Reshaping a nanobody against SecB

The target is the protein-export chaperone SecB: MNKIKQGAFQISSIEIKKFNFEQNPEIKEGDIDKFEFSRTIGAIAQKKDNKEKDKFLVQLDLNIKANNNNKKNIYNISTSIVSLIEFEVKDEQNEFLLNNAVAIMFSYLRPMIAQITMLSGFPPYHLQPVSFEEFKVKIINEK

The starting nanobody, numbered sequentially along its chain: QVQLVESGGGLVQPGRSLRLSCAASGYFGDIMYAAWYRQAPGKQRELVASILIDGSTYYADSVKGRFTISRDNGKNTVYLQMNSLKPEDTAVYYCNVFSDGYWGQGTQVTVSS

Structure prediction before any mutation:
């Protein structure tokens, strides 16, 4: 048994389609204290081909809202990252492996968010671990 | 905590039009993905239309050319324009603005002569 197994798919492209960071223009020095974070995360896939290969265009959306203890919004982050995921062998089970692709796509966002928050004069925000084990990626053009 | 409220449904005659709206309260940032689903009595929920970050759209074959999905990030709202309605379009319609399992109560569309 191999120690390292090559993945069932390859990422043939990865593009950040949106990365928006906005600070509240009315924040004051006293507003920067403990933060409460909210986030939403979702992923969808468009199946591109039903021939020799399985190809999926996968979009991962992530939004983050930082509020202080007084519920004042301090900053918001909106991101969307899109990848073309290709499976070498056509298999009806391939769509259940897209959560693994989403986990990889999520990993590109983690350091970027930490860096932009830190360079913006805030404590770096480290994305909390997300279990993609039960994460479902909806296929939007297959019924 | 995102709450989805669909509206704009009703009883209409075949061939008429309806415009559905979906307000996504508690959702923050731009709507980057949006979809409409429908569920007829005794049937499973099916995807009707979706729109992606780049503006590309998908439509079920049964509604292609008649329905148009759109979004207005200034109003945090998603729309479904339904033209040339048919009795088989009768269903409860649900919106979704991200891929997890949050659903509103839906809005009933009934197409009957």
């Amino acid at each position: 048994m191999n120690k390292i197994k090559q993945g069932a798919f390859q990422i043939s492209s990865i593009e950040i389609k949106k990365f928006n960071f906005e600070q509240n223009p009315e924040i004051k020095e006293g507003d920067i204290d403990k933060f409460e974070f909210s986030r939403t995360i979702g992923a969808i896939a468009q199946k591109k081909d039903n021939k020799e290969k399985d190809k999926f265009l996968v979009q991962l959306d992530l939004n983050i809202k930082a509020n202080n203890n007084n519920k004042k919004n301090i900053y918001n982050i909106s991101t969307s990252i899109v990848s073309l995921i290709e499976f070498e062998v056509k298999d009806e089970q391939n769509e259940f492996l897209l959560n693994n692709a989403v986990a990889i796509m999520f990993s590109y966002l983690r350091p970027m968010i930490a860096q932009i928050t830190m360079l913006s004069g805030f404590p770096p925000y480290h994305l909390q671990p997300v279990s993609f084990e039960e994460f479902k990626v909806k296929i939007i053009n297959e019924k | 905590q995102v709450q989805l409220v669909e509206s704009g449904g009703g009883l209409v005659q075949p061939g008429r039009s309806l415009r559905l709206s979906c307000a996504a309260s508690g959702y923050f940032g731009d709507i980057m993905y949006a979809a409409w689903y429908r569920q007829a009595p005794g049937k499973q929920r099916e995807l009707v239309a979706s729109i992606l970050i780049d503006g590309s759209t998908y439509y079920a074959d049964s509604v292609k050319g008649r329905f148009t999905i759109s979004r207005d990030n200034g109003k945090n709202t998603v729309y479904l324009q339904m033209n040339s309605l048919k009795p088989e379009d009768t269903a409860v319609y649900y919106c979704n603005v991200f891929s997890d399992g949050y659903w509103g109560q839906g809005t009933q569309v009934t197409v009957s002569s």

All structures and binding outcomes here are computed, and none has been checked by experiment.

1. What does Leu52→Trp in the nanobody's CDR2 loop do? The candidate is predicted to bind more weakly than the starting design, which remains the baseline. Leu52 rests against SecB's Ile44 and Ile140, a natural match of hydrophobic side chains. The tryptophan version cannot be placed reliably on the target, so its contacts offer no explanation.

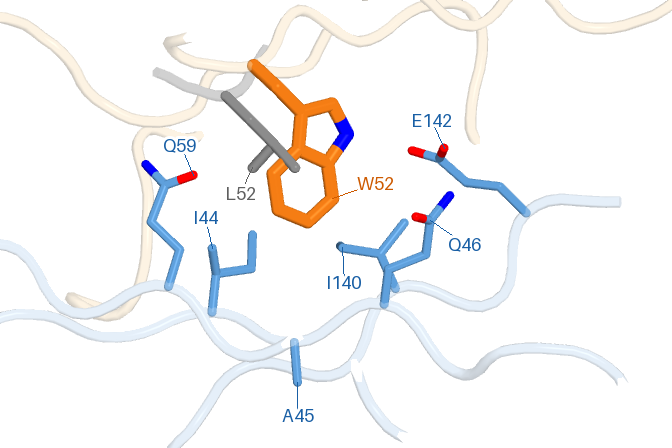
Leu52→Trp near SecB's Ile44, Gln46, Gln59 and Ile140, with the old side chain gray, the new one orange and target residues blue. Here and below, any dashes link polar atoms that lie close in one sampled model; only those that persist from model to model count as bonds in the text.

2. How do Ser50→Thr and Tyr58→Leu in CDR2 fare with Phe98→Leu in CDR3? Predicted binding is about the same, and the baseline stands. Position 50 loses a faint contact with SecB's Ile140, position 58 moves from Ile140 and Asn141 to Glu142, and position 98 trades a brush with Gly42 for packing against Ile44. The whole nanobody shifts, gaining hydrogen bonds to the target's Asp61 and Lys18 while its own Asp30 stops packing against Lys18. Gains and losses may simply cancel.

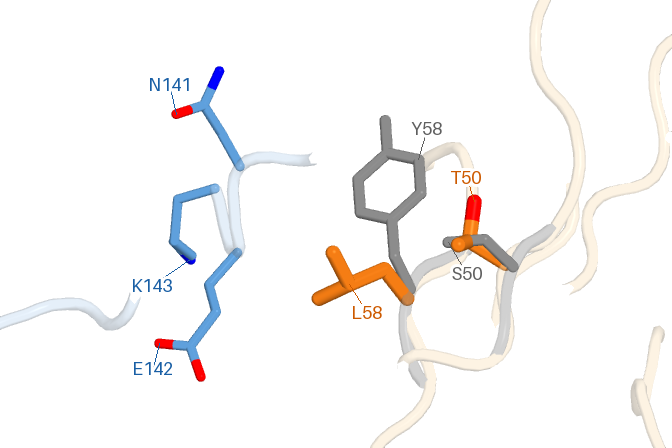
Tyr58→Leu and Ser50→Thr with SecB's Asn141, Glu142 and Lys143, the old binder laid onto the new pose.

3. What about Ser50→Leu, Ile53→His and Tyr58→Leu, all in CDR2? This set comes out behind in the prediction. The baseline's Ile53 lies against SecB's Lys17 and Gln59, with a backbone hydrogen bond to the latter. Histidine may suit the carbon-rich stems of those side chains less well, but three swaps and an uncertain placement leave the cause open.

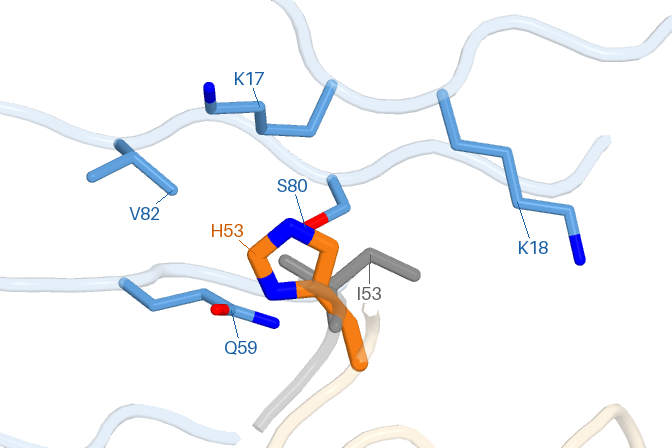
Ile53→His among SecB's Lys17, Lys18, Gln59, Ser80 and Val82.

4. What happens with Phe28→Asn in CDR1 and Ile53→Glu? The pair is expected to hurt and is dropped. Phe28 covers SecB's Thr40, Asn63 and Lys65, so both swaps replace hydrophobic packing residues with polar ones. Glutamate could in principle pair with the target's Lys17, but no dependable binding arrangement emerges.

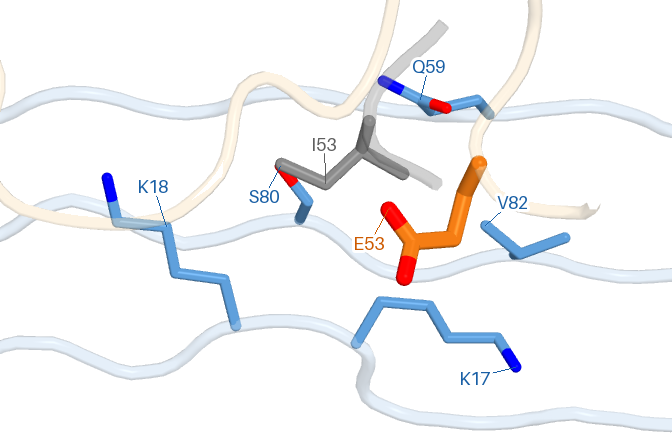
Ile53→Glu with SecB's Lys17, Lys18 and Gln59.

5. Where do Tyr33→Trp in CDR1 and Ile53→Phe lead? The candidate is predicted to bind more weakly, so the baseline stays. Tyr33 sits against SecB's Ile44 and Ile140, and both swaps enlarge side chains already touching the target. Crowding is plausible, though the modelled complex is too uncertain to show it.

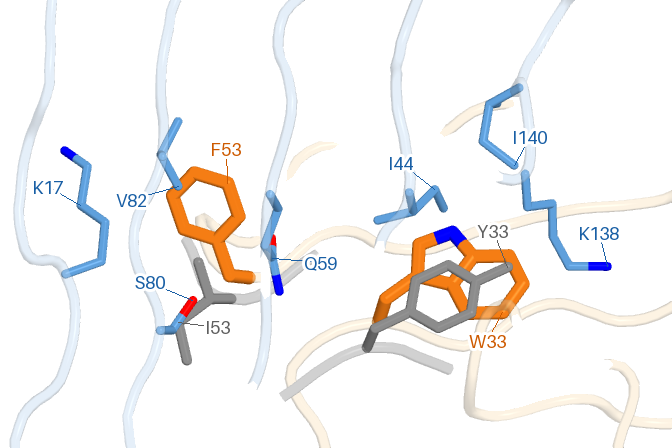
Ile53→Phe and Tyr33→Trp with SecB's Lys17, Ile44, Gln59 and Ile140.

6. How does the nanobody respond to Tyr27→Phe and Tyr33→Ile in CDR1, plus Tyr58→Val? It falls behind in the prediction, and the swaps are discarded. Tyr27 only grazes SecB's Thr40, whereas Tyr33 and Tyr58 both meet Ile140. Shorter side chains might not reach that residue, but the new contacts cannot be established.

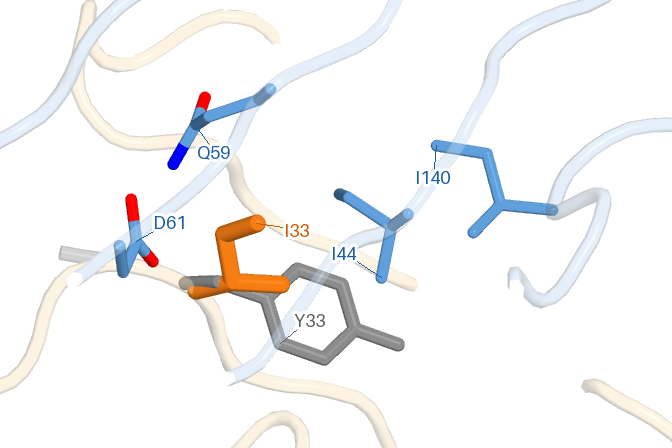
Tyr33→Ile laid onto the earlier design's pose, with SecB's Ile44, Gln59, Asp61 and Ile140.

7. What comes of Ser56→Phe in CDR2? The candidate is predicted to bind more tightly and becomes the baseline. Serine has no consistent partner, while phenylalanine lightly touches Gln46 on a SecB strand. An aromatic ring can lie against a glutamine amide, but so light a contact does not fully explain the gain.

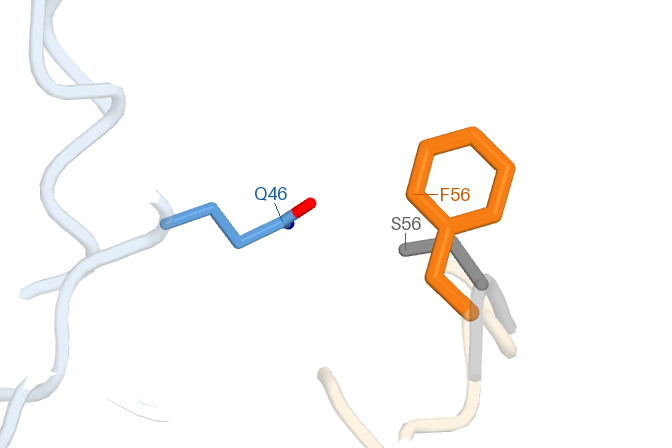
Ser56→Phe beside SecB's Gln46.

8. What do Phe28→Asn, Leu52→Trp and Phe98→Met do together? They come out ahead in the prediction, and all three are carried forward. In the baseline, Phe28 lies across SecB's Ser38, Asn63, Ile64 and Lys65. Asn28 instead hydrogen-bonds to Asn76 and makes a backbone hydrogen bond to Ser78. Trp52 keeps leucine's current contacts with the target's Ile44, Gln46 and Gln59, adding Ala45 and giving up Ile140. Flexible Met98 reaches SecB's Thr40, Ile41, Asp61 and Asn63, where phenylalanine meets only Thr40. The nanobody's Tyr58, meanwhile, loses contact with Asn141. No swap can claim the gain alone. Asn28 and Trp52 both appear in earlier losing candidates, which suggests that the accompanying residues matter.

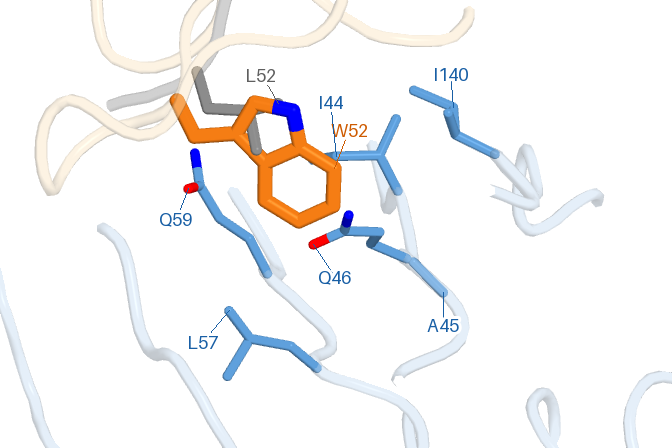
Leu52→Trp with SecB's Ile44, Ala45, Gln46, Leu57, Gln59 and Ile140.

9. How does Ser99→Asp in CDR3 turn out? It is expected to hurt badly, so serine stays. Ser99 hydrogen-bonds to the backbone of SecB's Ala43, while the aspartate version finds no convincing fit. Aspartate lacks serine's hydrogen-bond donor and brings a charge close to the target's backbone, and either could be costly.

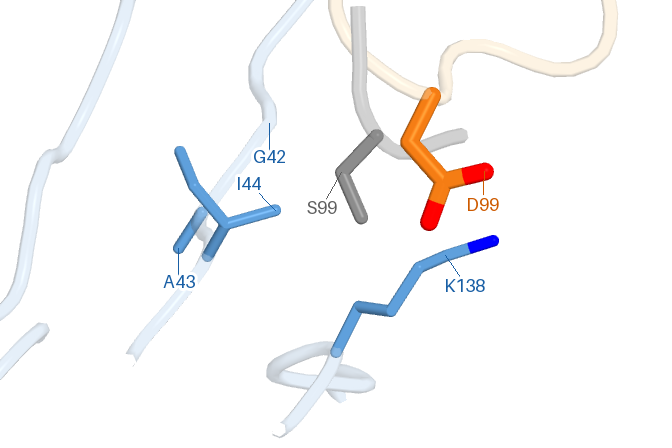
Ser99→Asp laid onto the earlier design's pose, with SecB's Gly42, Ala43, Ile44 and Lys138.

10. And Gly101→Ser, in the same loop? It is expected to help and joins the baseline. Glycine makes no lasting contact, whereas serine hydrogen-bonds to the backbone of SecB's Ile41. The nanobody's Tyr102 also gains a hydrogen bond to Thr40, and its Met98 reaches Leu62. A closer CDR3 fit seems to outweigh losses in CDR1, where Met32 gives up a backbone hydrogen bond to the target's Gln59 and contact with Ser78.

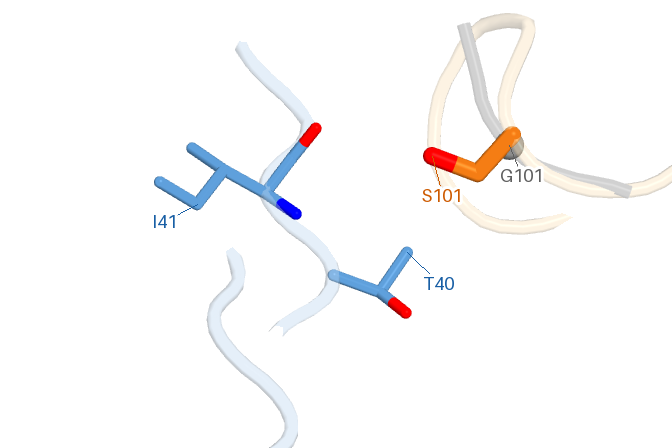
Gly101→Ser beside SecB's Thr40 and Ile41.

11. What is the effect of Asp54→Tyr in CDR2? The candidate is predicted to bind far more weakly and is set aside. Asp54 forms a salt bridge with SecB's Lys17, which bulky, neutral tyrosine cannot reproduce. Losing that charge pair is a likely cause, although the new complex is too uncertain to confirm it.

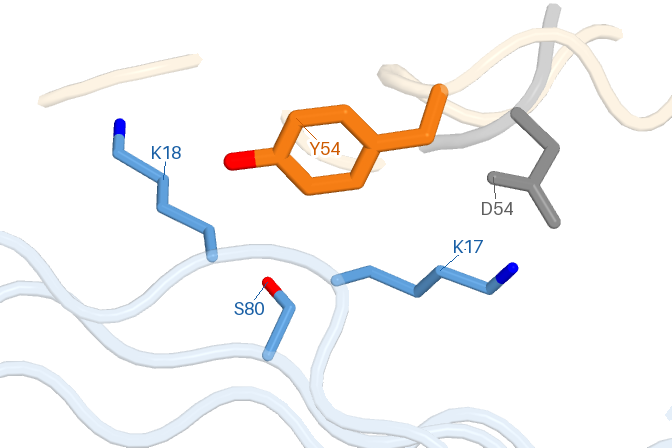
Asp54→Tyr with SecB's Lys17, Lys18 and Ser80.

12. What follows from Tyr102→His in CDR3? It comes out far behind in the prediction, and tyrosine is retained. Tyr102 both presses against SecB's Thr40 and hydrogen-bonds to it, while histidine, perhaps too short, holds no stable contact. Nearby, Met98 loses the target's Leu62 and Asn63, and Ser99 loses Gly42. Contacts gained by the nanobody's Met32 and Trp52 apparently cannot compensate.

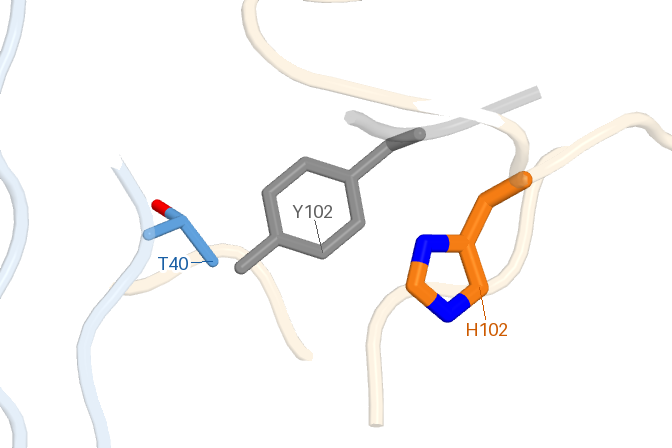
Tyr102→His beside SecB's Thr40.

13. How do Thr57→Lys in CDR2 and Ser101→Ala compare with the baseline? The candidate is predicted to bind more tightly, and both swaps are kept. Position 57 has no regular target contact before or after. Ala101 gives up serine's hydrogen bond and only brushes SecB's Thr40 and Ile41. These contacts do not explain the gain, but they suggest that the bond is dispensable.

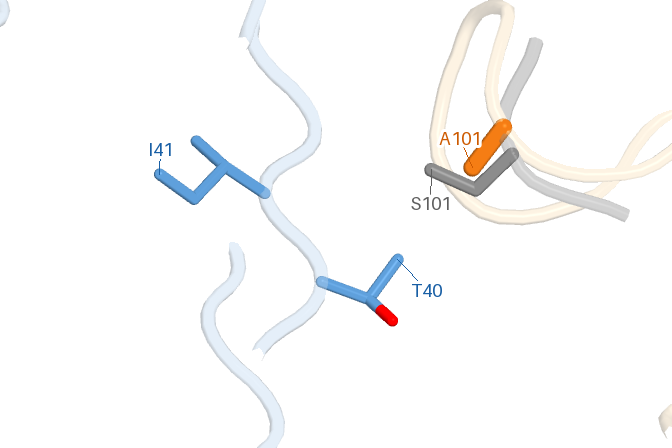
Ser101→Ala beside SecB's Thr40 and Ile41.

14. What about Asp30→Arg in CDR1 with Tyr58→Asn? The pair is expected to hurt severely, leaving the baseline unchanged. Asp30 forms a salt bridge with SecB's Lys18, and Tyr58 leans on Ile140. Arginine may repel the lysine, and asparagine offers little hydrophobic surface. The candidate has no trustworthy placement, and the two effects cannot be separated.

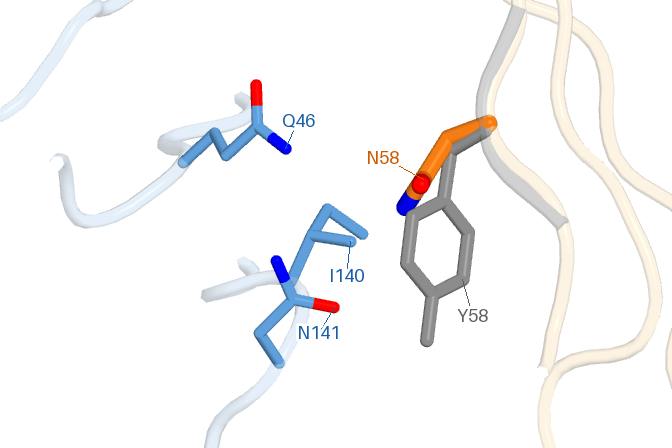
Tyr58→Asn laid onto the earlier design's pose, with SecB's Gln46, Ile140 and Asn141.

15. What does Tyr58→Gln do by itself? The candidate is predicted to bind much more weakly, so Tyr58 remains. Tyrosine's packing against SecB's Ile140 gives way to glancing contacts with Gln46 and Ile140. This isolated swap suggests that the position needs a substantial nonpolar surface.

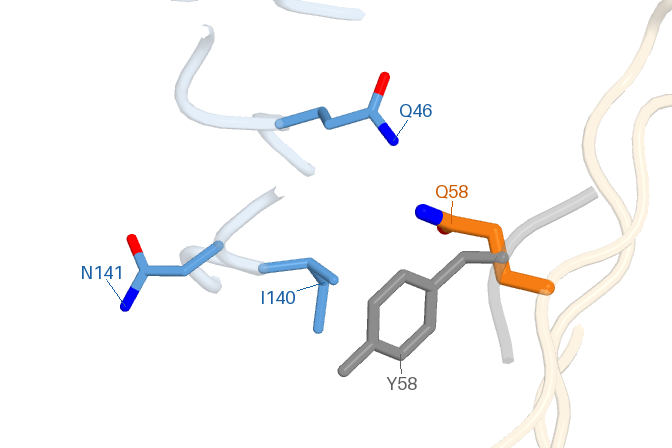
Tyr58→Gln with SecB's Gln46, Ile140 and Asn141.

The best design overall is candidate 13, which comes out far ahead of the start in the prediction and has a confidently modelled interface. It carries Phe28→Asn, Leu52→Trp, Ser56→Phe, Thr57→Lys, Phe98→Met and Gly101→Ala.

Its sequence is: QVQLVESGGGLVQPGRSLRLSCAASGYNGDIMYAAWYRQAPGKQRELVASIWIDGFKYYADSVKGRFTISRDNGKNTVYLQMNSLKPEDTAVYYCNVMSDAYWGQGTQVTVSS

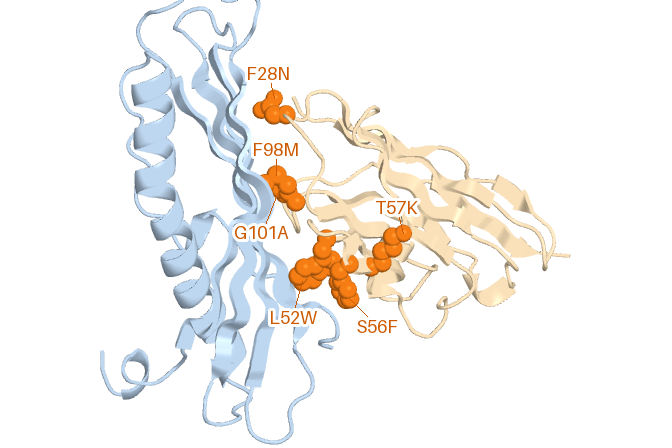
The whole final complex, with SecB pale blue, the nanobody pale orange and side chains that differ from the start as orange spheres.

What does SecB want from a binder? The predictions favor hydrophobic packing across its strands, supported by specific polar contacts. The nanobody's Tyr33 and Trp52 cover SecB's Ile44, its Tyr58 and framework Leu47 cover Ile140, and its Met32 and Ile53 lie against Lys18 and Ser80. Phenylalanine at binder position 56 is favored as a single swap, while Asn28, Trp52 and Met98 are supported only as a group added after it, and Lys57 and Ala101 only as a pair.

The predictions also favor acidic side chains opposite the target's lysines: the binder's Asp30 faces Lys18, Asp100 faces Lys138, and Asp54 is worth keeping near Lys17, although that salt bridge is not among the final modelled contacts. In CDR3, they favor a small hydroxyl at 99 for the backbone of SecB's Ala43 and a tyrosine at 102 for its Thr40.

The clearest swaps to avoid are Ser99→Asp, Asp54→Tyr, Tyr102→His and Tyr58→Gln, each predicted to weaken binding greatly on its own. Reversing the charge at binder position 30 or replacing Tyr33 or Ile53 also looks unfavorable, though that evidence comes only from combined swaps.